# Substitutions in an antibody Fv against a HicA family toxin

The target was a bacterial HicA family toxin, the toxic partner in a type II toxin-antitoxin system.

Target sequence: MPPKVRELISQLEKAGFANRGGKGSHRNFVHPNVVKPITVPGKPGDDAKQYIVRAVLRAIEESKNERQ

Starting Fv: VH: QVQLVQSGAEVKKPGSSVKVSCKASGYTFTDYWMHWVRQAPGQGLEWIGVIDPKNGKAAYNQKFKGRATITADKSTSTAYMELSSLRSEDTAVYYCARVPIDGDPDRSLFDVWGQGTLVTVSS VL: QIQLTQSPSSLSASVGDRVTITCSASSSINNMYWYQQKPGKAPKAWIYKTSNLASGVPSRFSGSGSGTDYTLTISSLQPEDFATYYCQQFYKKPLTFGGGTKVEIK

Co-folded model of the target and the binder:
């Protein structure tokens, strides 16, 4: 069962990501350990697409890696 | 006008610590990452770490893990970098430099630098 | 970490010469960034996202490249171009710089 977009947002926030928004009301999440912002499209109640789920999980993993 | 003004030169003994300040003016302090980069005499540039001044979260080059501490004070628009357990090879000019934190992922660039702070470590 | 190797480490050229500086990354990256530094001064942003000139940079400068190989080119060297040029990557932490290329006029 795919997670909702709001569940991905919650996971990012719990991992220490900050929502910095941006042009066009996109949700861009930043973390000092992660070089590129992670964009989470869609409404909070939407089912998240698999490629977004994978991208969020990779970003969270990158945020946990001690200094490379 | 956008400016990053750093604290003055310091002479330190091995084993001590130094704390360099970087005061921002002319822009919204919390809209930019603050990075720290150093340059040993006659050498190239080395990245130390970065802070998000809005939430105080920092990340570090592993080379400086355990010795570098980067902080920010929103009320004074000032970032700090503290380096402990100083050695002679830490002698360098230390720079602060900003990078935008906006929703455009392609705006990475060290667009404004501080004037640099010479830290000399000698006995 | 991604190592950036600049070549040459220094060069001497005449006013009007075409100058090319190379920067090779130890693994493939998305873009290259370039900074100009004059003695006693902080670095200045020069080229960003491989080919875009920073504000105030003369049009005789250009950047190109992809993957592991990137260049900064000065089409007609001027006396004010005397400086050290550094490449830099924003692809992976730790952020890294090349060793620099010192450009001397003569």
């Amino acid at each position: 069962m795919p997670p909702k977009v709001r569940e991905l947002i919650s996971q990012l926030e719990k991992a220490g990501f900050a929502n910095r928004g941006g042009k066009g009301s996109h949700r861009n999440f930043v973390h000092p350990n992660v070089v590129k912002p992670i964009t989470v499209p869609g409404k909070p109640g939407d089912d998240a697409k698999q490629y977004i789920v994978r991208a969020v999980l990779r970003a969270i993993e990158e945020s946990k890696n001690e200094r490379q | 006008q956008v400016q990053l003004v750093q604290s003055g030169a310091e002479v330190k003994k091995p084993g001590s610590s130094v704390k360099v300040s970087c005061k921002a003016s002319g822009y919204t302090f919390t809209d930019y990452w603050m990075h720290w980069v150093r340059q040993a005499p006659g050498q190239g540039l080395e990245w130390i770490g970065v802070i998000d001044p809005k939430n105080g979260k920092a990340a570090y080059n592993q080379k400086f893990k355990g010795r570098a501490t980067i902080t920010a004070d929103k009320s004074t628009s000032t970032a700090y970098m503290e380096l402990s357990s100083l050695r002679s090879e830490d002698t360098a000019v230390y720079y602060c430099a900003r990078v935008p934190i906006d929703g455009d992922p392609d705006r990475s660039l060290f667009d404004v630098w501080g004037q640099g702070t010479l830290v000399t470590v000698s006995s | 970490q991604i190592q950036l190797t600049q070549s040459p480490s220094s060069l001497s050229a005449s006013v009007g010469d075409r100058v090319t500086i190379t920067c090779s990354a130890s693994s493939s990256i998305n873009n290259m960034y370039w900074y100009q530094q004059k003695p006693g001064k902080a670095p200045k942003a020069w080229i960003y996202k491989t080919s875009n000139l920073a504000s105030g940079v003369p049009s005789r400068f250009s950047g190109s490249g992809s993957g592991t190989d990137y260049t900064l080119t000065i089409s007609s060297l001027q006396p004010e171009d005397f400086a050290t040029y550094y490449c830099q990557q924003f692809y992976k932490k730790p952020l890294t710089f090349g060793g620099g290329t010192k450009v001397e006029i003569k």

The site comprised strand residues A18, R20, N28 and V30, the loop residues H31, P32, N33, V35, K36 and P37, and also G16, E62, E66 and R67. Numbering ran sequentially along each chain, without an antibody numbering scheme, and Fv residues carry a VH or VL label to separate them from the toxin's.

Each variant was made from the current lead and compared with it, beginning with the starting Fv. All structures were predicted and all outcomes computed from their interfaces; nothing was measured.

## VL K93→P

VL K93→P, in CDR-L3, was expected to reduce affinity. The lysine had donated a hydrogen bond to the backbone of toxin P32 and rested against N33 and V35. The proline variant could not be placed reliably, so its contacts were unknown. Proline restricts the backbone, and it may have bent this loop away from a useful shape.

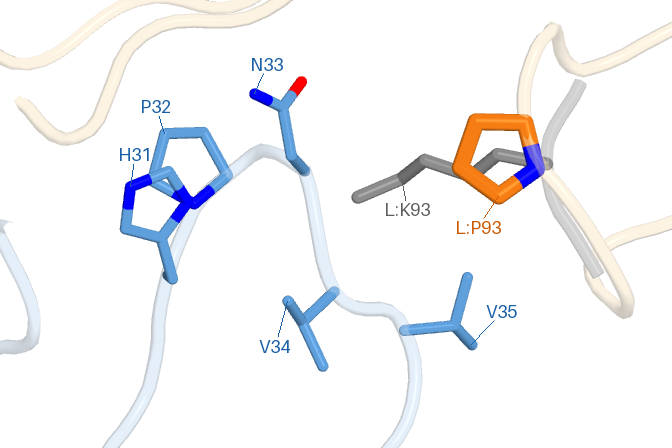
VL K93→P beside toxin H31 to V35, with the old side chain gray, the new one orange and the toxin's residues blue. Only one of the repeated predictions is pictured each time, with dashes for its possible hydrogen bonds; the text goes by what most predictions agree on, which may be fewer bonds.

## VH A59→P

With VH A59→P in CDR-H2, the modelled interaction got much weaker. Alanine had sat against toxin P32 and N33, whereas proline left the binding arrangement uncertain. Its ring and missing amide hydrogen plausibly disturbed the backbone where it approached the toxin loop.

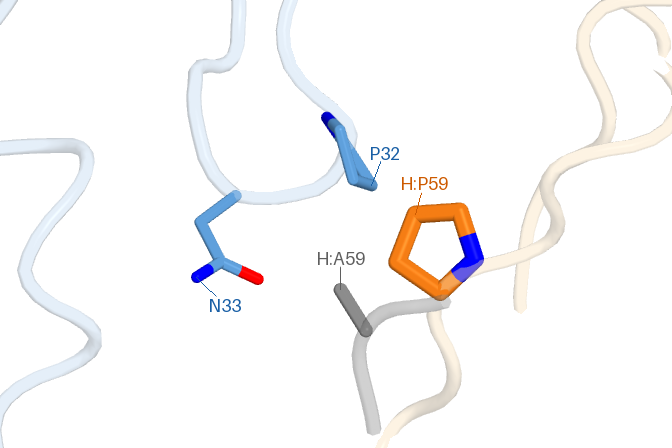
VH A59→P with toxin P32 and N33.

## VH I101→E

The CDR-H3 substitution VH I101→E underperformed badly in silico. Isoleucine had lain against toxin R20 and V30, and no dependable model emerged for glutamate. An acid near arginine can look attractive, but the likely cost was exchanging a hydrophobic contact for a partly buried charge beside valine.

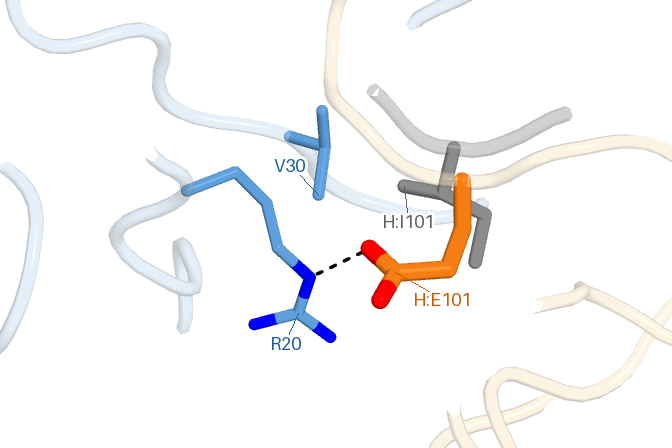
VH I101→E next to toxin R20 and V30.

## VH D52→E

The variant carrying VH D52→E in CDR-H2 was expected to be a far weaker binder. Aspartate had formed a salt bridge with toxin R20. Glutamate kept the charge, yet the complex was no longer predicted with confidence. This suggested a pairing sensitive to distance, with little room for an extra methylene group.

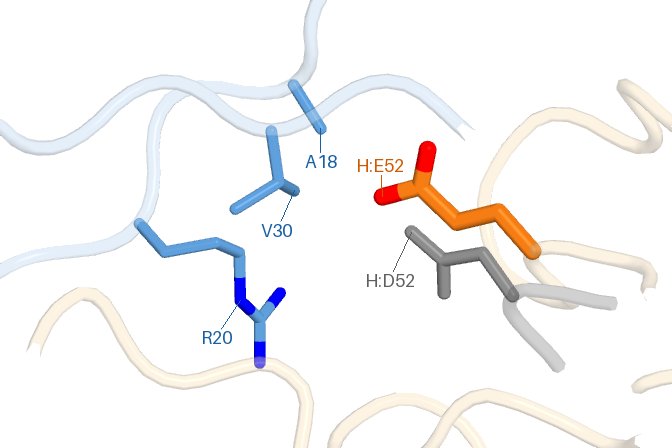
VH D52→E with toxin A18, R20 and V30.

## VH W33→F

VH W33→F, in CDR-H1, was expected to reduce affinity sharply. Tryptophan had spread across toxin V30, H31 and P32, while the position of phenylalanine remained unresolved. Aromatic character alone seemed insufficient, perhaps because the smaller ring could not cover the same stretch.

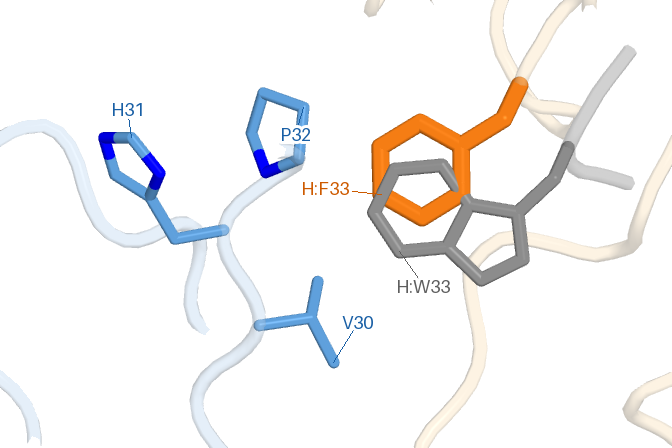
VH W33→F against toxin V30, H31 and P32.

## VH V50→Y

The modelled interaction got weaker with VH V50→Y in CDR-H2. Valine had only grazed toxin P32, which might have suggested space to fill. The tyrosine variant gave no trustworthy placement, however, and its ring was probably too large for whatever gap existed.

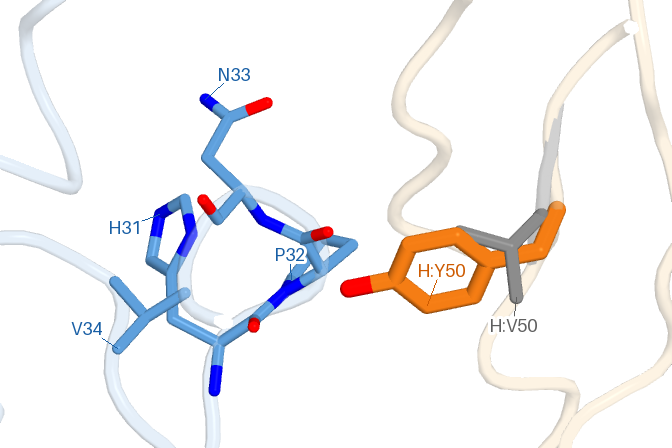
VH V50→Y, laid onto the earlier design's pose, with toxin H31 to V34.

## VL K93→T

VL K93→T outperformed the starting Fv in silico and became the current lead. Lysine had hydrogen-bonded to the backbone of toxin P32 and touched N33 and V35. Threonine instead settled against N33 and bonded to its backbone, while VH V50 came into firmer contact with toxin P32. A shorter, uncharged side chain may have let CDR-L3 sit more comfortably on this loop.

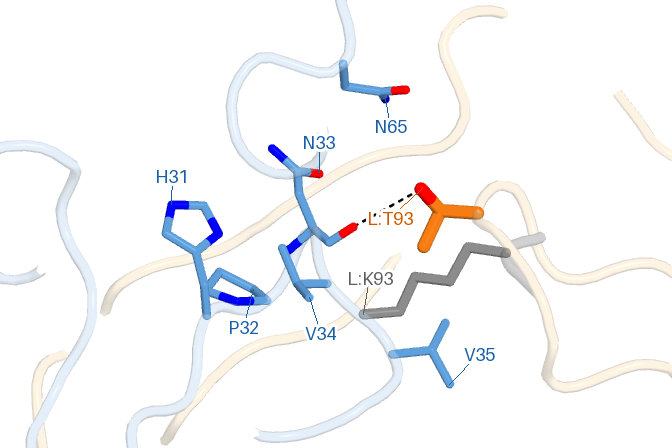
VL K93→T with toxin H31 to V35 and N65.

## VL T93→L

VL T93→L was expected to leave affinity about unchanged, so threonine stayed. Leucine gave up the hydrogen bond but lay against toxin N33, V35 and Q68, and VH V50 lost its packing with toxin P32. Broader nonpolar contact apparently made up the difference. The hydrogen bond was thus dispensable, and the advantage over lysine may have come partly from removing a long, charged side chain.

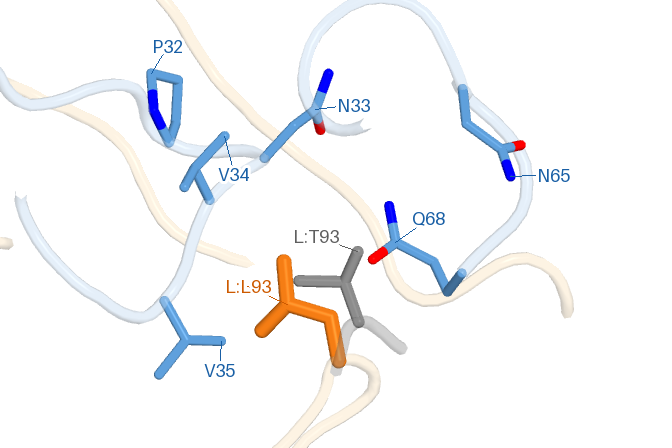
VL T93→L with toxin P32 to V35, N65 and Q68.

## VH A59→I

With VH A59→I, the Fv was expected to be a much weaker binder than the current lead. Alanine's methyl group had fitted against toxin P32 and N33, but isoleucine yielded no reliable complex. Taken with the proline result, this pointed to a tight spot with little tolerance for bulk.

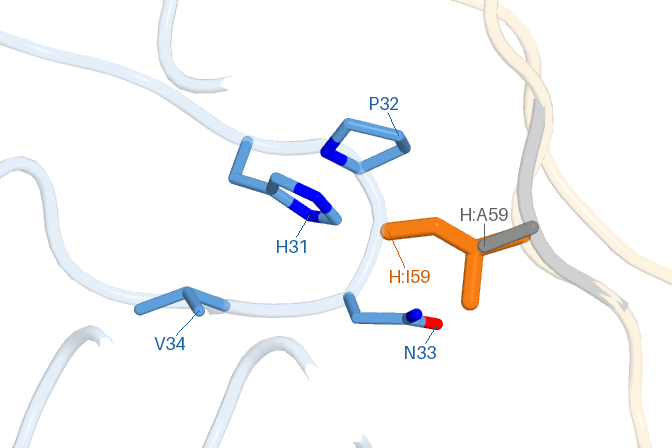
VH A59→I, superimposed on the earlier design's pose, with toxin H31 to V34.

## VH V99→R

VH V99→R, in CDR-H3, was expected to enhance affinity and was carried forward alongside VL T93. Valine had made no consistent contact with the toxin, and arginine merely brushed toxin V35. So light a touch did not explain the gain, although an indirect effect on the shape of CDR-H3 was possible.

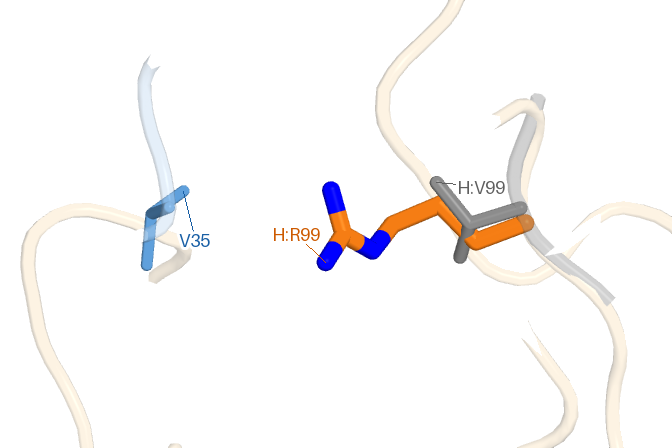
VH V99→R near toxin V35.

## VL N30→D

The CDR-L1 substitution VL N30→D performed about as well as the current lead in silico and was not kept. Asparagine had lacked a steady partner, whereas aspartate formed a salt bridge with toxin K36. Ion pairs often yield little because both charges must give up some water, which may have happened here.

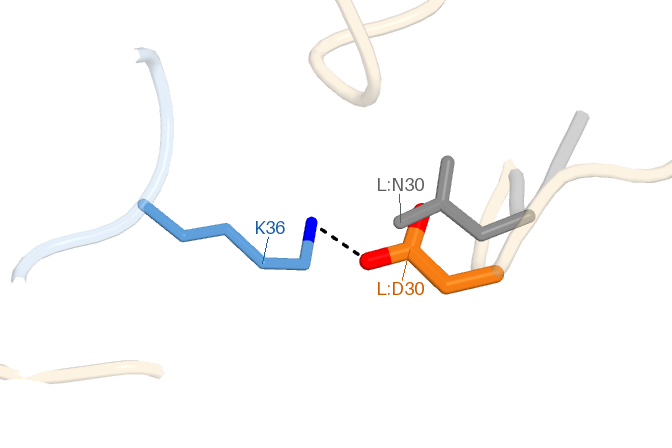
VL N30→D with toxin K36.

## VH W33→K

VH W33→K made the modelled interaction far weaker. The indole that had covered toxin V30, H31 and P32 was gone, and the prediction settled on no convincing alternative. As with phenylalanine, the likely problem was the loss of a broad surface, here compounded by a charge at a largely nonpolar patch.

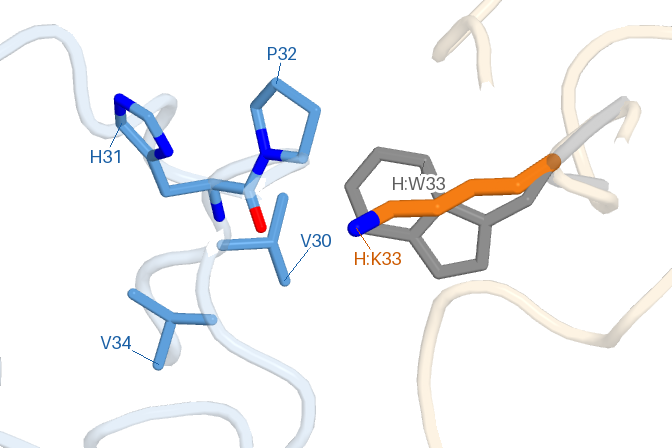
VH W33→K, overlaid on the earlier design's pose, with toxin V30, H31, P32 and V34.

## VH D102→M

The variant with VH D102→M in CDR-H3 was expected to be a stronger binder and became the current lead. Aspartate had both touched toxin R20 and formed a salt bridge with it. Methionine lost the ion pair, kept the packing and reached toxin N28, while VL T93 gained a further hydrogen bond to toxin N33.

Because VH D52 already paired with toxin R20, another acid may have been worth less than a flexible nonpolar side chain able to lie along the strand surface.

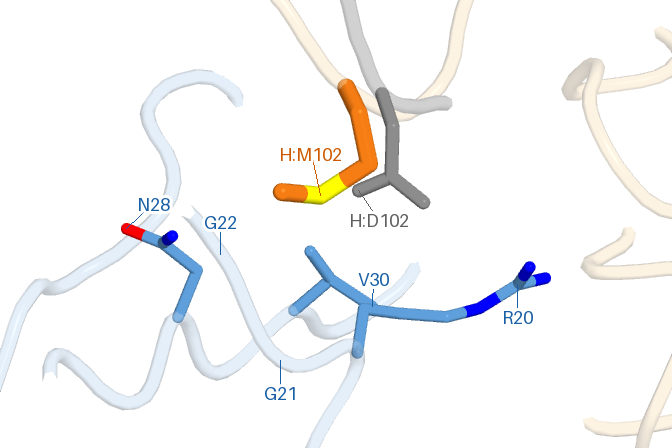
VH D102→M with toxin R20, G21, G22, N28 and V30.

## VL N30→D alongside VH M102

Repeated with VH M102 in place, VL N30→D again left the modelled interaction about as strong as before, and asparagine was retained. Aspartate once more bridged to toxin K36 from a position that had been unengaged. In both backgrounds, a visible new contact brought no clear predicted benefit.

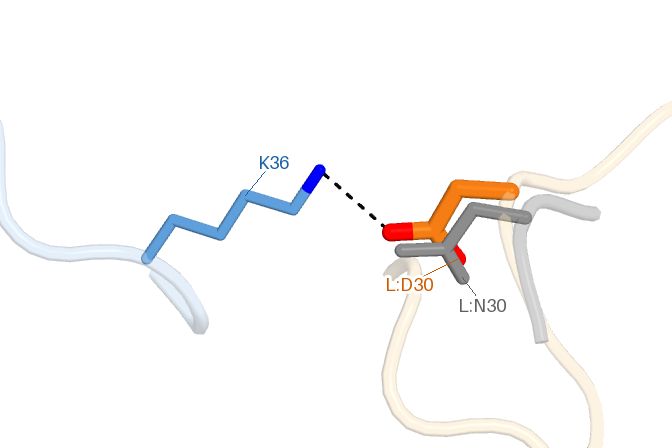
VL N30→D beside toxin K36.

## VH A59→L

VH A59→L underperformed the current lead by a wide margin in silico. Leucine still met toxin P32 and N33, as alanine had, but nearby VH K57 lost its contact with toxin G16. The larger side chain may have acted as a wedge, holding part of CDR-H2 off the surface, consistent with the crowding inferred for isoleucine.

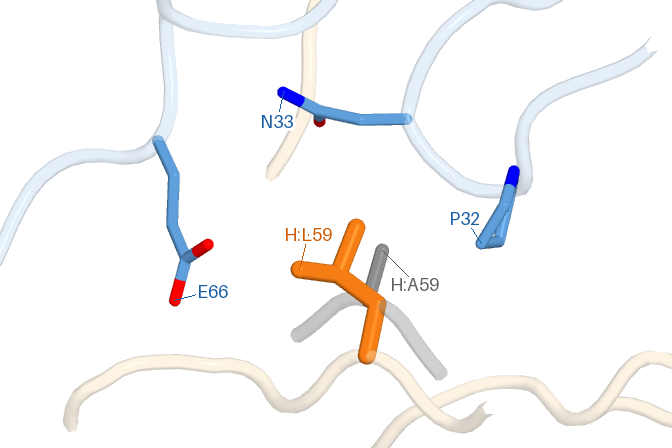
VH A59→L with toxin P32, N33 and E66.

## VL K93→T, VH V99→R and VH D102→M together

The best design of the series carried these three substitutions. Its interface was predicted with confidence, and it was expected to be a much stronger binder than the starting Fv.

Final Fv: VH: QVQLVQSGAEVKKPGSSVKVSCKASGYTFTDYWMHWVRQAPGQGLEWIGVIDPKNGKAAYNQKFKGRATITADKSTSTAYMELSSLRSEDTAVYYCARRPIMGDPDRSLFDVWGQGTLVTVSS VL: QIQLTQSPSSLSASVGDRVTITCSASSSINNMYWYQQKPGKAPKAWIYKTSNLASGVPSRFSGSGSGTDYTLTISSLQPEDFATYYCQQFYKTPLTFGGGTKVEIK

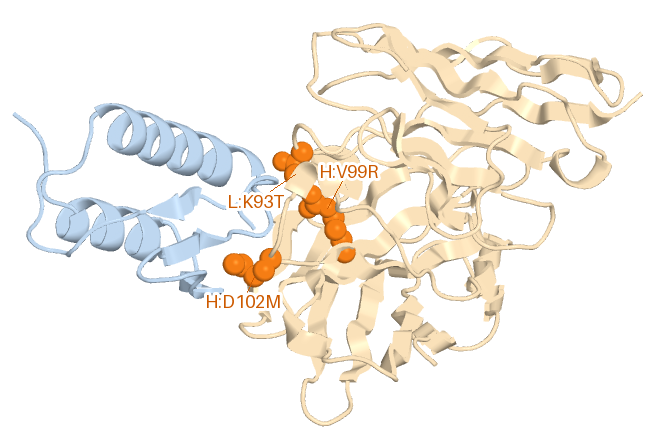
The whole final complex, with the toxin pale blue, the Fv pale orange and the side chains that differ from the start as orange spheres.

## What the toxin wanted from a binder

The predictions favored a close fit around toxin R20 and the stretch from V30 to N33. At R20, they preferred the short acid of VH D52 together with nonpolar packing from VH I101 and VH M102. Along the stretch, they preferred the broad indole of VH W33, a compact valine at VH 50 and a very small side chain at VH 59. VL 93 did best with threonine or leucine, both uncharged, and arginine was favored over valine at VH 99 for reasons the contacts left open.

The predictions argued against proline at VL 93 or VH 59, added bulk at VH 50 or VH 59, a longer acid at VH 52, an acid at VH 101, and phenylalanine or lysine at VH 33. A salt bridge to toxin K36 was optional. Overall, they rewarded side chains of fitting size and shape more consistently than additional charge pairs.